Designing a nanobody against a DUF2599 domain-containing protein

The target, a DUF2599 domain-containing protein from Catenibacterium: MDMLKASIKTYTYNEYFKSVKWITRKGVVSLSITPTSKLYGRTYNNANVLAVHAATAWSLLYKKHKSSSKWKNTASLEAQFNCHVIFAGPNKTPWNIEPHRTETNWAIVVKNFCNP

The starting nanobody, numbered sequentially along its chain: QVQLVESGGGSVQAGGSLRLSCAASGNTFSVNVMGWFRQGPGKEREGVASIVTRVGITYYTDSVKGRFTISQDNAKNTIYLQMNSLKPEDTAMYFCAGAQYMRRDQLGVKNYDYWGRGTQVTVSS

Co-folded model of the target and the binder:
Amino acid sequence: MDMLKASIKTYTYNEYFKSVKWITRKGVVSLSITPTSKLYGRTYNNANVLAVHAATAWSLLYKKHKSSSKWKNTASLEAQFNCHVIFAGPNKTPWNIEPHRTETNWAIVVKNFCNP
Amino acid sequence: QVQLVESGGGSVQAGGSLRLSCAASGNTFSVNVMGWFRQGPGKEREGVASIVTRVGITYYTDSVKGRFTISQDNAKNTIYLQMNSLKPEDTAMYFCAGAQYMRRDQLGVKNYDYWGRGTQVTVSS
Repeated sequence: MDMLKASIKTYTYNEYFKSVKWITRKGVVSLSITPTSKLYGRTYNNANVLAVHAATAWSLLYKKHKSSSKWKNTASLEAQFNCHVIFAGPNKTPWNIEPHRTETNWAIVVKNFCNP
Repeated sequence: QVQLVESGGGSVQAGGSLRLSCAASGNTFSVNVMGWFRQGPGKEREGVASIVTRVGITYYTDSVKGRFTISQDNAKNTIYLQMNSLKPEDTAMYFCAGAQYMRRDQLGVKNYDYWGRGTQVTVSS
């Protein structure tokens, strides 16, 4: 276990997420995520601290939504989520992650602006 | 706080080459995208090339494609611009820029948060 991870105060689902809802636009299903500032890189001056919060928030999101009939391609959804945390930030909310996408390669996910 | 310092500018004859460097220091966690911009006499500042740091994805403006190459060092806090087949119209002050977040227009001036002071490139005919 990472000692830094064990010492960081983490937050609850509602402290990380202002809104999380399924939407459908022109036949495309997205999980539409409006984060709080607790998921912005600029809130923390440390990449390792942000990574702990992103991993915690992902675990909470997964547990709450994985049983939905709309949920699929978990590894791709995780890559899309982490891409939004790192590269999209506060200026592109809500963060939409899309279950129909299968891509898990980090460089390809990033190149396609978190929606490969 | 991030500082960007350019080097490698100078004068060269048309057809020549130059290699620009940009070293980032300070809180480089805040720098996920870096790029080169230029401003010629009487012109607006324009994007030349950009790179998503550590991932290595690159973007180029059309007028430099095939002639200029953006790259990053293994140290990951320095980017380069290799400029080949230089033309007089490449004459400009070249600026290094950095941003925390990625935007679809990777060459848009307004999308960059940190700026260097620039290095002059002059290409004579």

Every structure and outcome here is computed, and none is a laboratory measurement.

In terms of binding, is the variant with Phe29His and Val55Tyr an improvement or a regression over the starting design? Prediction: a large regression. The binder's Phe29, in CDR1, rests against target Asn46 and Ala47, and its Val55, in CDR2, against target Ala107. The variant cannot be placed reliably on the target, so contacts cannot show which replacement is responsible. The start remains the working design.

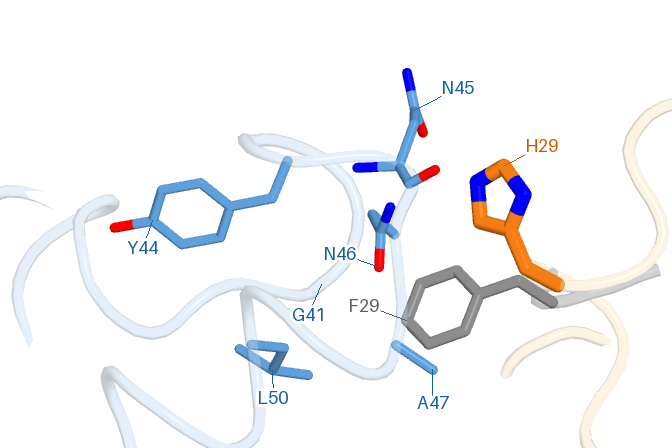
Phe29His near target Tyr44, Asn45, Asn46 and Ala47, with the old side chain gray, the new one orange and target residues blue. In every panel, a dashed line is a polar contact in that particular model; the text goes by what most predictions agree on, which may be fewer bonds.

Following Arg103Val in CDR3, how does the binder compare with the working design? Prediction: it binds worse. The long arginine lies against target Asn91, whereas valine only grazes target Phe113. A short, nonpolar side chain probably suits this polar target loop poorly, and it is not kept.

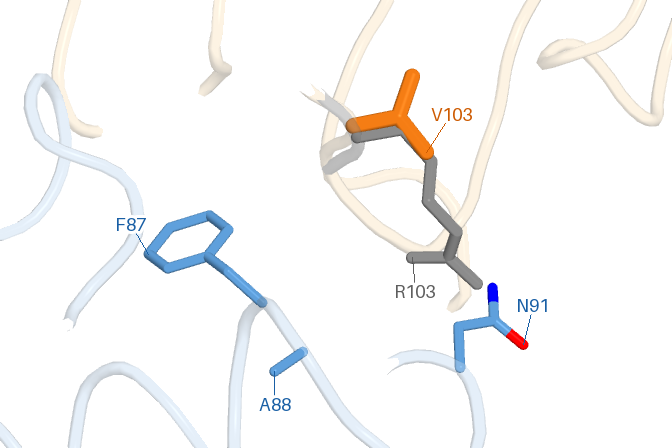
Arg103Val with target Phe87, Ala88 and Asn91.

Do Tyr101Arg and Arg103Asp make the binder bind better? Prediction: no, it binds far worse. In CDR3, Tyr101 covers the target from Ile86 to Pro90, where a helix gives way to a loop. The variant has no dependable modelled position. Trading a flat ring for a flexible, charged chain may spoil the fit, though Asp103 could contribute.

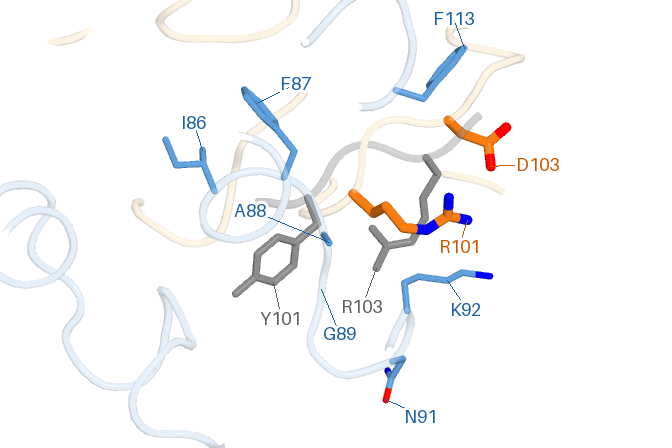
Tyr101Arg and Arg103Asp with target Phe87, Ala88, Asn91 and Lys92.

Are Ile57Met and Tyr101His bad news for binding? Prediction: yes, binding suffers badly. Ile57, in CDR2, normally sits against Val110 and Lys111 on a target helix, but again the binding arrangement is too uncertain to read. Histidine is smaller and more polar than tyrosine, and methionine more flexible than isoleucine, so either could loosen the fit.

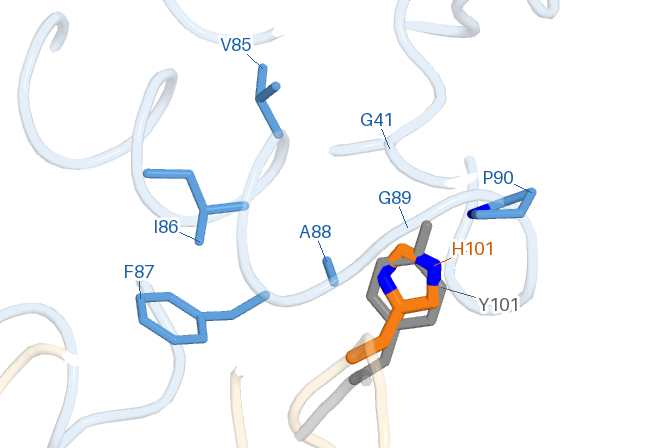
Tyr101His beside the target stretch from Val85 to Pro90.

What impact does Ser30Arg have on binding strength? Prediction: it increases. This CDR1 serine has no lasting contact with the target. Arginine lies along target Arg42 and hydrogen-bonds to the backbone of Arg42 and Tyr44. Its length and hydrogen-bond donors probably let it reach carbonyl oxygens that serine cannot. Arg30 joins the working design.

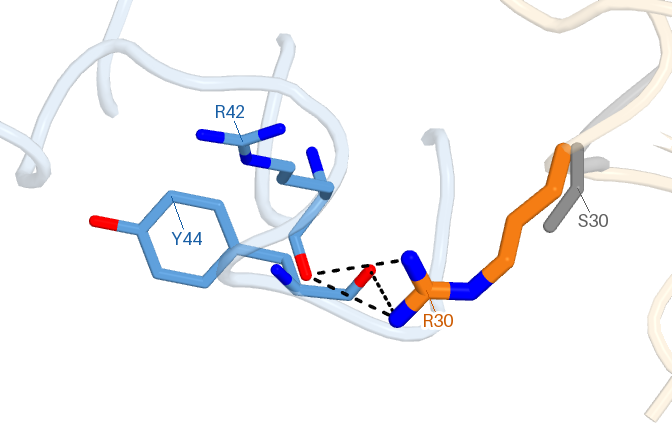
Ser30Arg with target Arg42 and Tyr44.

Is the variant with Phe29Tyr and Tyr101Leu an improvement or a regression? Prediction: a large regression. Phe29 now contacts target Tyr44 and Asn45, while Tyr29 hydrogen-bonds to Asn45 and touches Asn46. Leu101 keeps target Phe87, Ala88 and Gly89 but loses Ile86 and Pro90. The lost coverage may outweigh the new hydrogen bonds, and neither replacement stays.

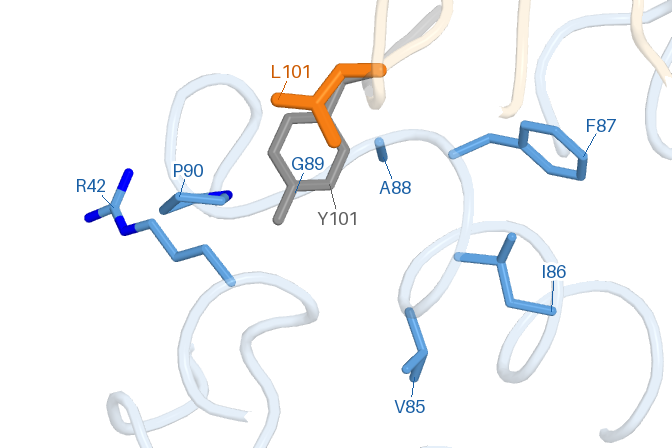
Tyr101Leu with target Ile86, Phe87, Ala88, Gly89 and Pro90.

After Gln100Asp in CDR3, how does the binder compare? Prediction: it binds worse. Glutamine rests against target Arg42, but the shorter aspartate hardly reaches it or Ile86, and forms no salt bridge. The binder's Asn32 gains a hydrogen bond to the target's Ile86 backbone, while its Arg103 loses its hold on target Ala88 and Lys92. Length may matter more here than opposite charge.

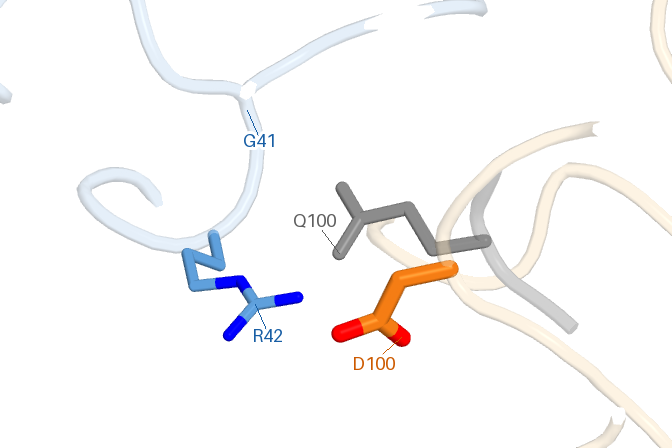
Gln100Asp with target Gly41 and Arg42.

Do Arg54Ser and Gln106Thr improve binding? Prediction: yes, binding goes up. In CDR2, Arg54 has no consistent contact, and serine just brushes target Phe87. In CDR3, Gln106 only skims target Phe113, whereas threonine settles against it. Threonine's methyl group may suit that ring, and removing an arginine may help against a positively charged target. Their shares cannot be separated, and both enter the working design.

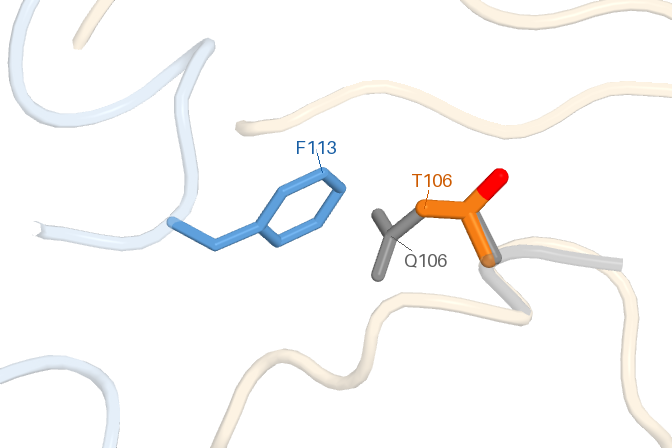
Gln106Thr with target Phe113.

Do Asn27Asp and Met102Thr spell trouble for binding? Prediction: yes, it falls sharply. In CDR1, Asp27 gives up a faint contact with target Asn45. In CDR3, Thr102 keeps methionine's backbone hydrogen bond and side-chain contact with target Phe87 but loses Phe113. The binder's Arg30 also stops leaning on target Arg42. A small polar residue may fill the space between the phenylalanines poorly, though Asp27 could share the blame.

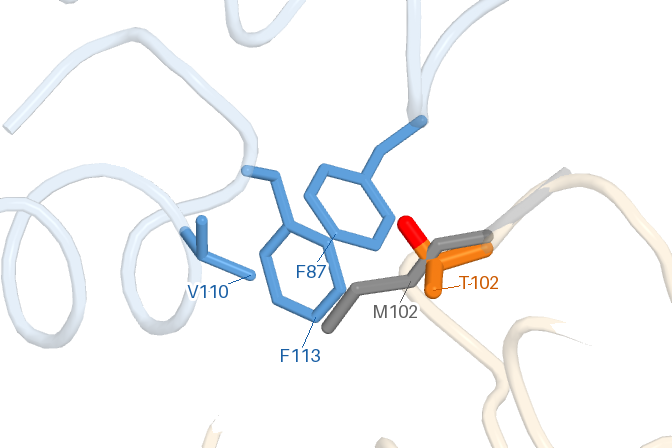
Met102Thr with target Phe87, Val110 and Phe113.

How do Phe29Tyr and Arg103Lys affect binding strength? Prediction: it is essentially unaffected. Tyr29 keeps most of phenylalanine's contacts around the target's Tyr44 loop, loses Leu50 and adds a hydrogen bond to the Gly41 backbone. Lys103 gives up arginine's hydrogen bond to the target's Ala88 backbone and only brushes Asn91 and Phe113. Gain and loss may cancel, and the working design stands.

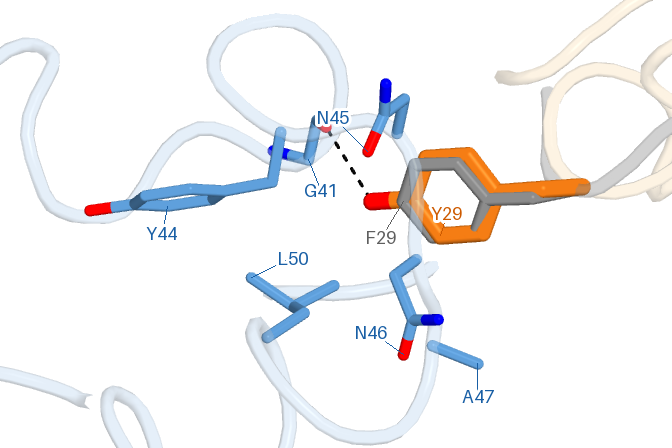
Phe29Tyr with target Gly41, Tyr44, Asn45, Asn46, Ala47 and Leu50.

Does the variant with Arg30Asp and Tyr101Ala mark an advance or a setback for binding? Prediction: a setback. Asp30 keeps a hydrogen bond to the backbone of target Arg42 but loses the one to Tyr44. Ala101 retains only glancing contacts, giving up tyrosine's broad coverage and its hydrogen bonds to the target backbone at Gly41 and Arg42. New hydrogen bonds from the binder's Gln100 and Arg103 apparently cannot compensate.

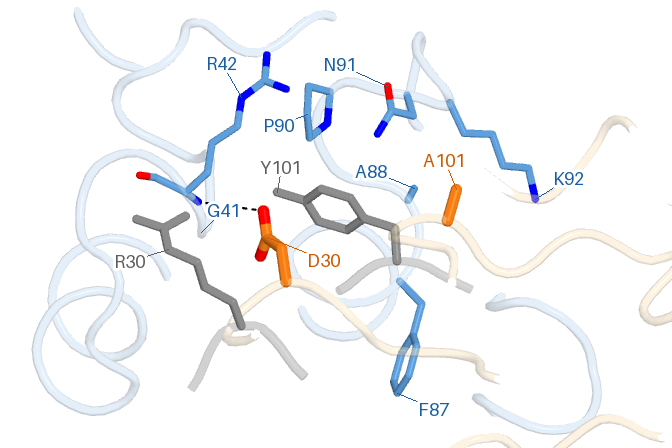
Tyr101Ala and Arg30Asp with target Gly41, Arg42, Phe87, Ala88 and Pro90.

With Asn32Ser in CDR1, how does the binder measure up to the working design? Prediction: it binds comparably. Both side chains touch target Phe87, and neighboring contacts are reshuffled, with the binder's Arg30 exchanging a backbone hydrogen bond at target Tyr44 for one at Thr43. Either small polar residue seems adequate, and Asn32 stays.

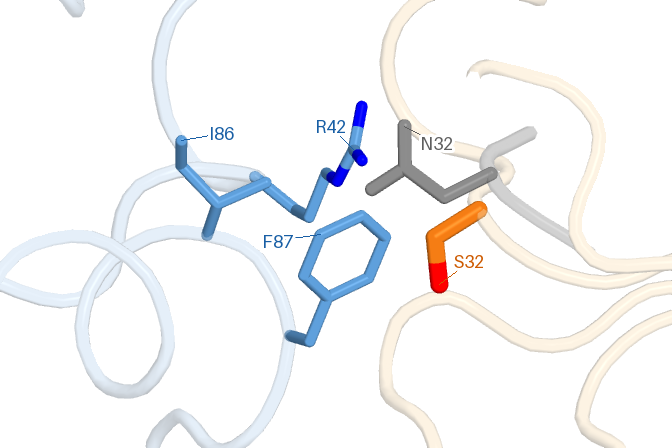
Asn32Ser with target Arg42, Ile86 and Phe87.

Do Met102Val and Arg103Asp strengthen binding? Prediction: no, it stays about the same. Nonpolar Val102 preserves the backbone hydrogen bond to target Phe87 and touches both Phe87 and Phe113. Asp103 swaps the hydrogen bond to target Ala88 for a salt bridge with Lys92, which may be an even trade. Neither is adopted.

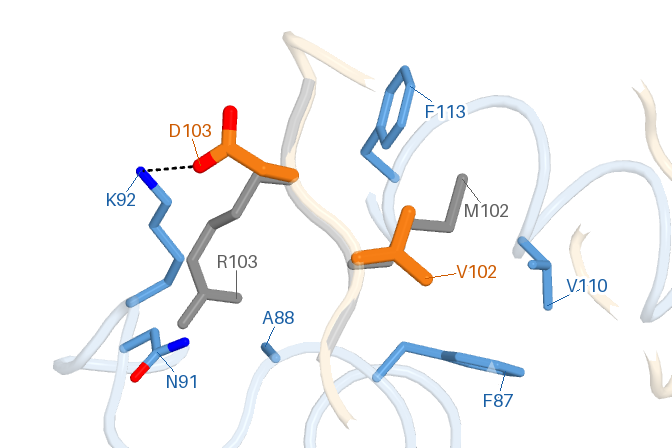
Met102Val and Arg103Asp with target Phe87, Ala88, Lys92 and Phe113.

Is Tyr101Leu on its own bad news for binding? Prediction: yes, binding suffers. Leucine still touches target Phe87, Ala88 and Gly89, but loses Ile86, Pro90 and the hydrogen bonds to the Gly41 and Arg42 backbone. This isolated replacement suggests that being hydrophobic is not enough, and that the site favors tyrosine's broad ring and hydroxyl.

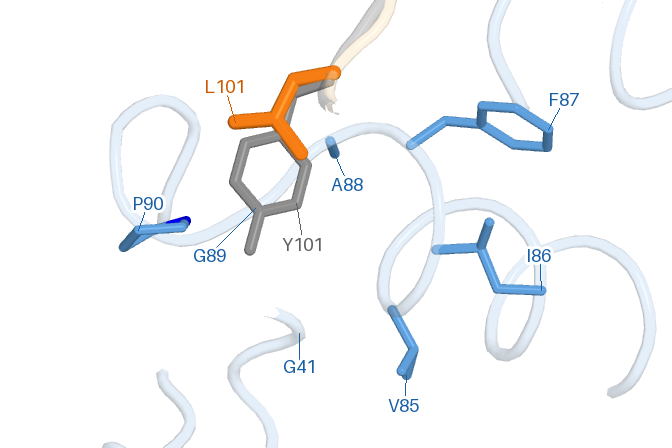
Tyr101Leu with target Gly41 and the stretch from Val85 to Pro90.

What do Gln100Glu and Met102Leu do to binding strength? Prediction: it is about unchanged. Glu100 only skims target Gly41, Arg42 and Ile86, so a negative charge again yields no salt bridge. Leu102 reproduces methionine's contacts with target Phe87 and Phe113, as expected of a similarly sized nonpolar residue. The working design is unaltered.

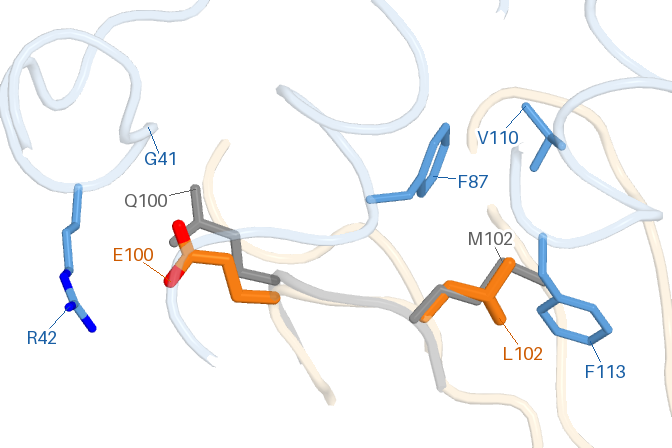
Met102Leu and Gln100Glu with target Gly41, Arg42, Phe87 and Phe113.

For binding, is the variant with Asn27Gln and Tyr101Leu an improvement or a regression? Prediction: a large regression. Leu101 sheds the same contacts as it does alone, Gln27 loses the light touch on target Asn45, and the binder's Arg30 no longer rests on target Arg42. The drop exceeds that of Tyr101Leu alone, hinting that Asn27 matters more than its faint contact would explain.

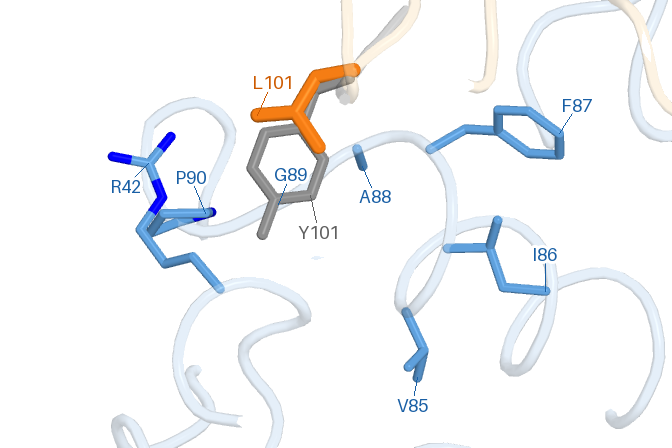
Tyr101Leu with target Arg42, Ile86, Phe87 and Pro90.

Following Tyr59Trp and Met102Leu, how does the binder compare with the working design? Prediction: it binds better. In CDR2, Tyr59 merely grazes target Lys111 and Phe113, whereas the larger tryptophan lies against Phe113. Leu102 keeps methionine's contacts, and the binder's Val52 gains target Val110. Since Leu102 brought no gain alongside Glu100, tryptophan is the likelier contributor, though it is never tested alone. Both are kept.

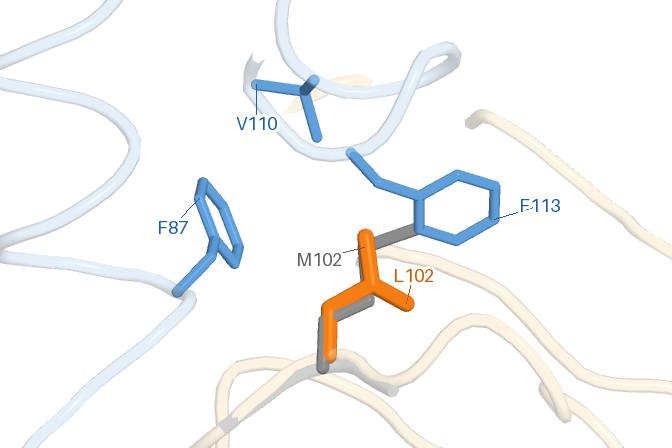
Met102Leu with target Phe87, Val110 and Phe113.

The best design overall carries Ser30Arg, Arg54Ser, Tyr59Trp, Met102Leu and Gln106Thr. It is predicted to bind far better than the start, with a confidently modelled interface.

Its sequence: QVQLVESGGGSVQAGGSLRLSCAASGNTFRVNVMGWFRQGPGKEREGVASIVTSVGITWYTDSVKGRFTISQDNAKNTIYLQMNSLKPEDTAMYFCAGAQYLRRDTLGVKNYDYWGRGTQVTVSS

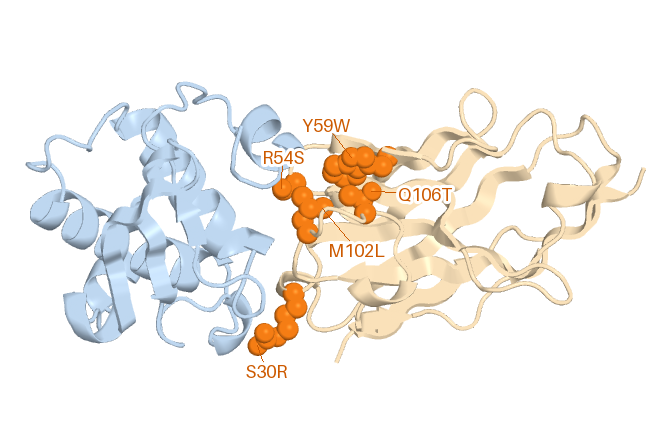
The whole final complex, with the target pale blue, the binder pale orange and side chains that differ from the start as orange spheres.

The predictions favor a binder that covers the target's Phe87 and Phe113. Tyrosine at binder position 101 spans target Ile86 to Pro90 and reaches the Arg42 backbone, and every variant lacking it fares worse. Position 102 bonds to the Phe87 backbone and suits a nonpolar side chain, such as leucine, methionine or valine, that touches both rings. The binder's Trp59 and Thr106, each gained as part of a pair, add contact with Phe113, while its Val52, Val55 and Ile57 supply nonpolar contact along the target helix bearing Ala107 and Val110.

Around target Arg42 to Asn45, the predictions favor arginine at binder position 30 to hydrogen-bond with the backbone, along with Phe29 and Asn27. Position 32 accepts asparagine or serine, and position 103 appears to tolerate long or charged residues near target Asn91 and Lys92. They weigh against replacing Tyr101, against aspartate at 100 and valine at 103, and, less certainly, against threonine at 102 or changes to Asn27.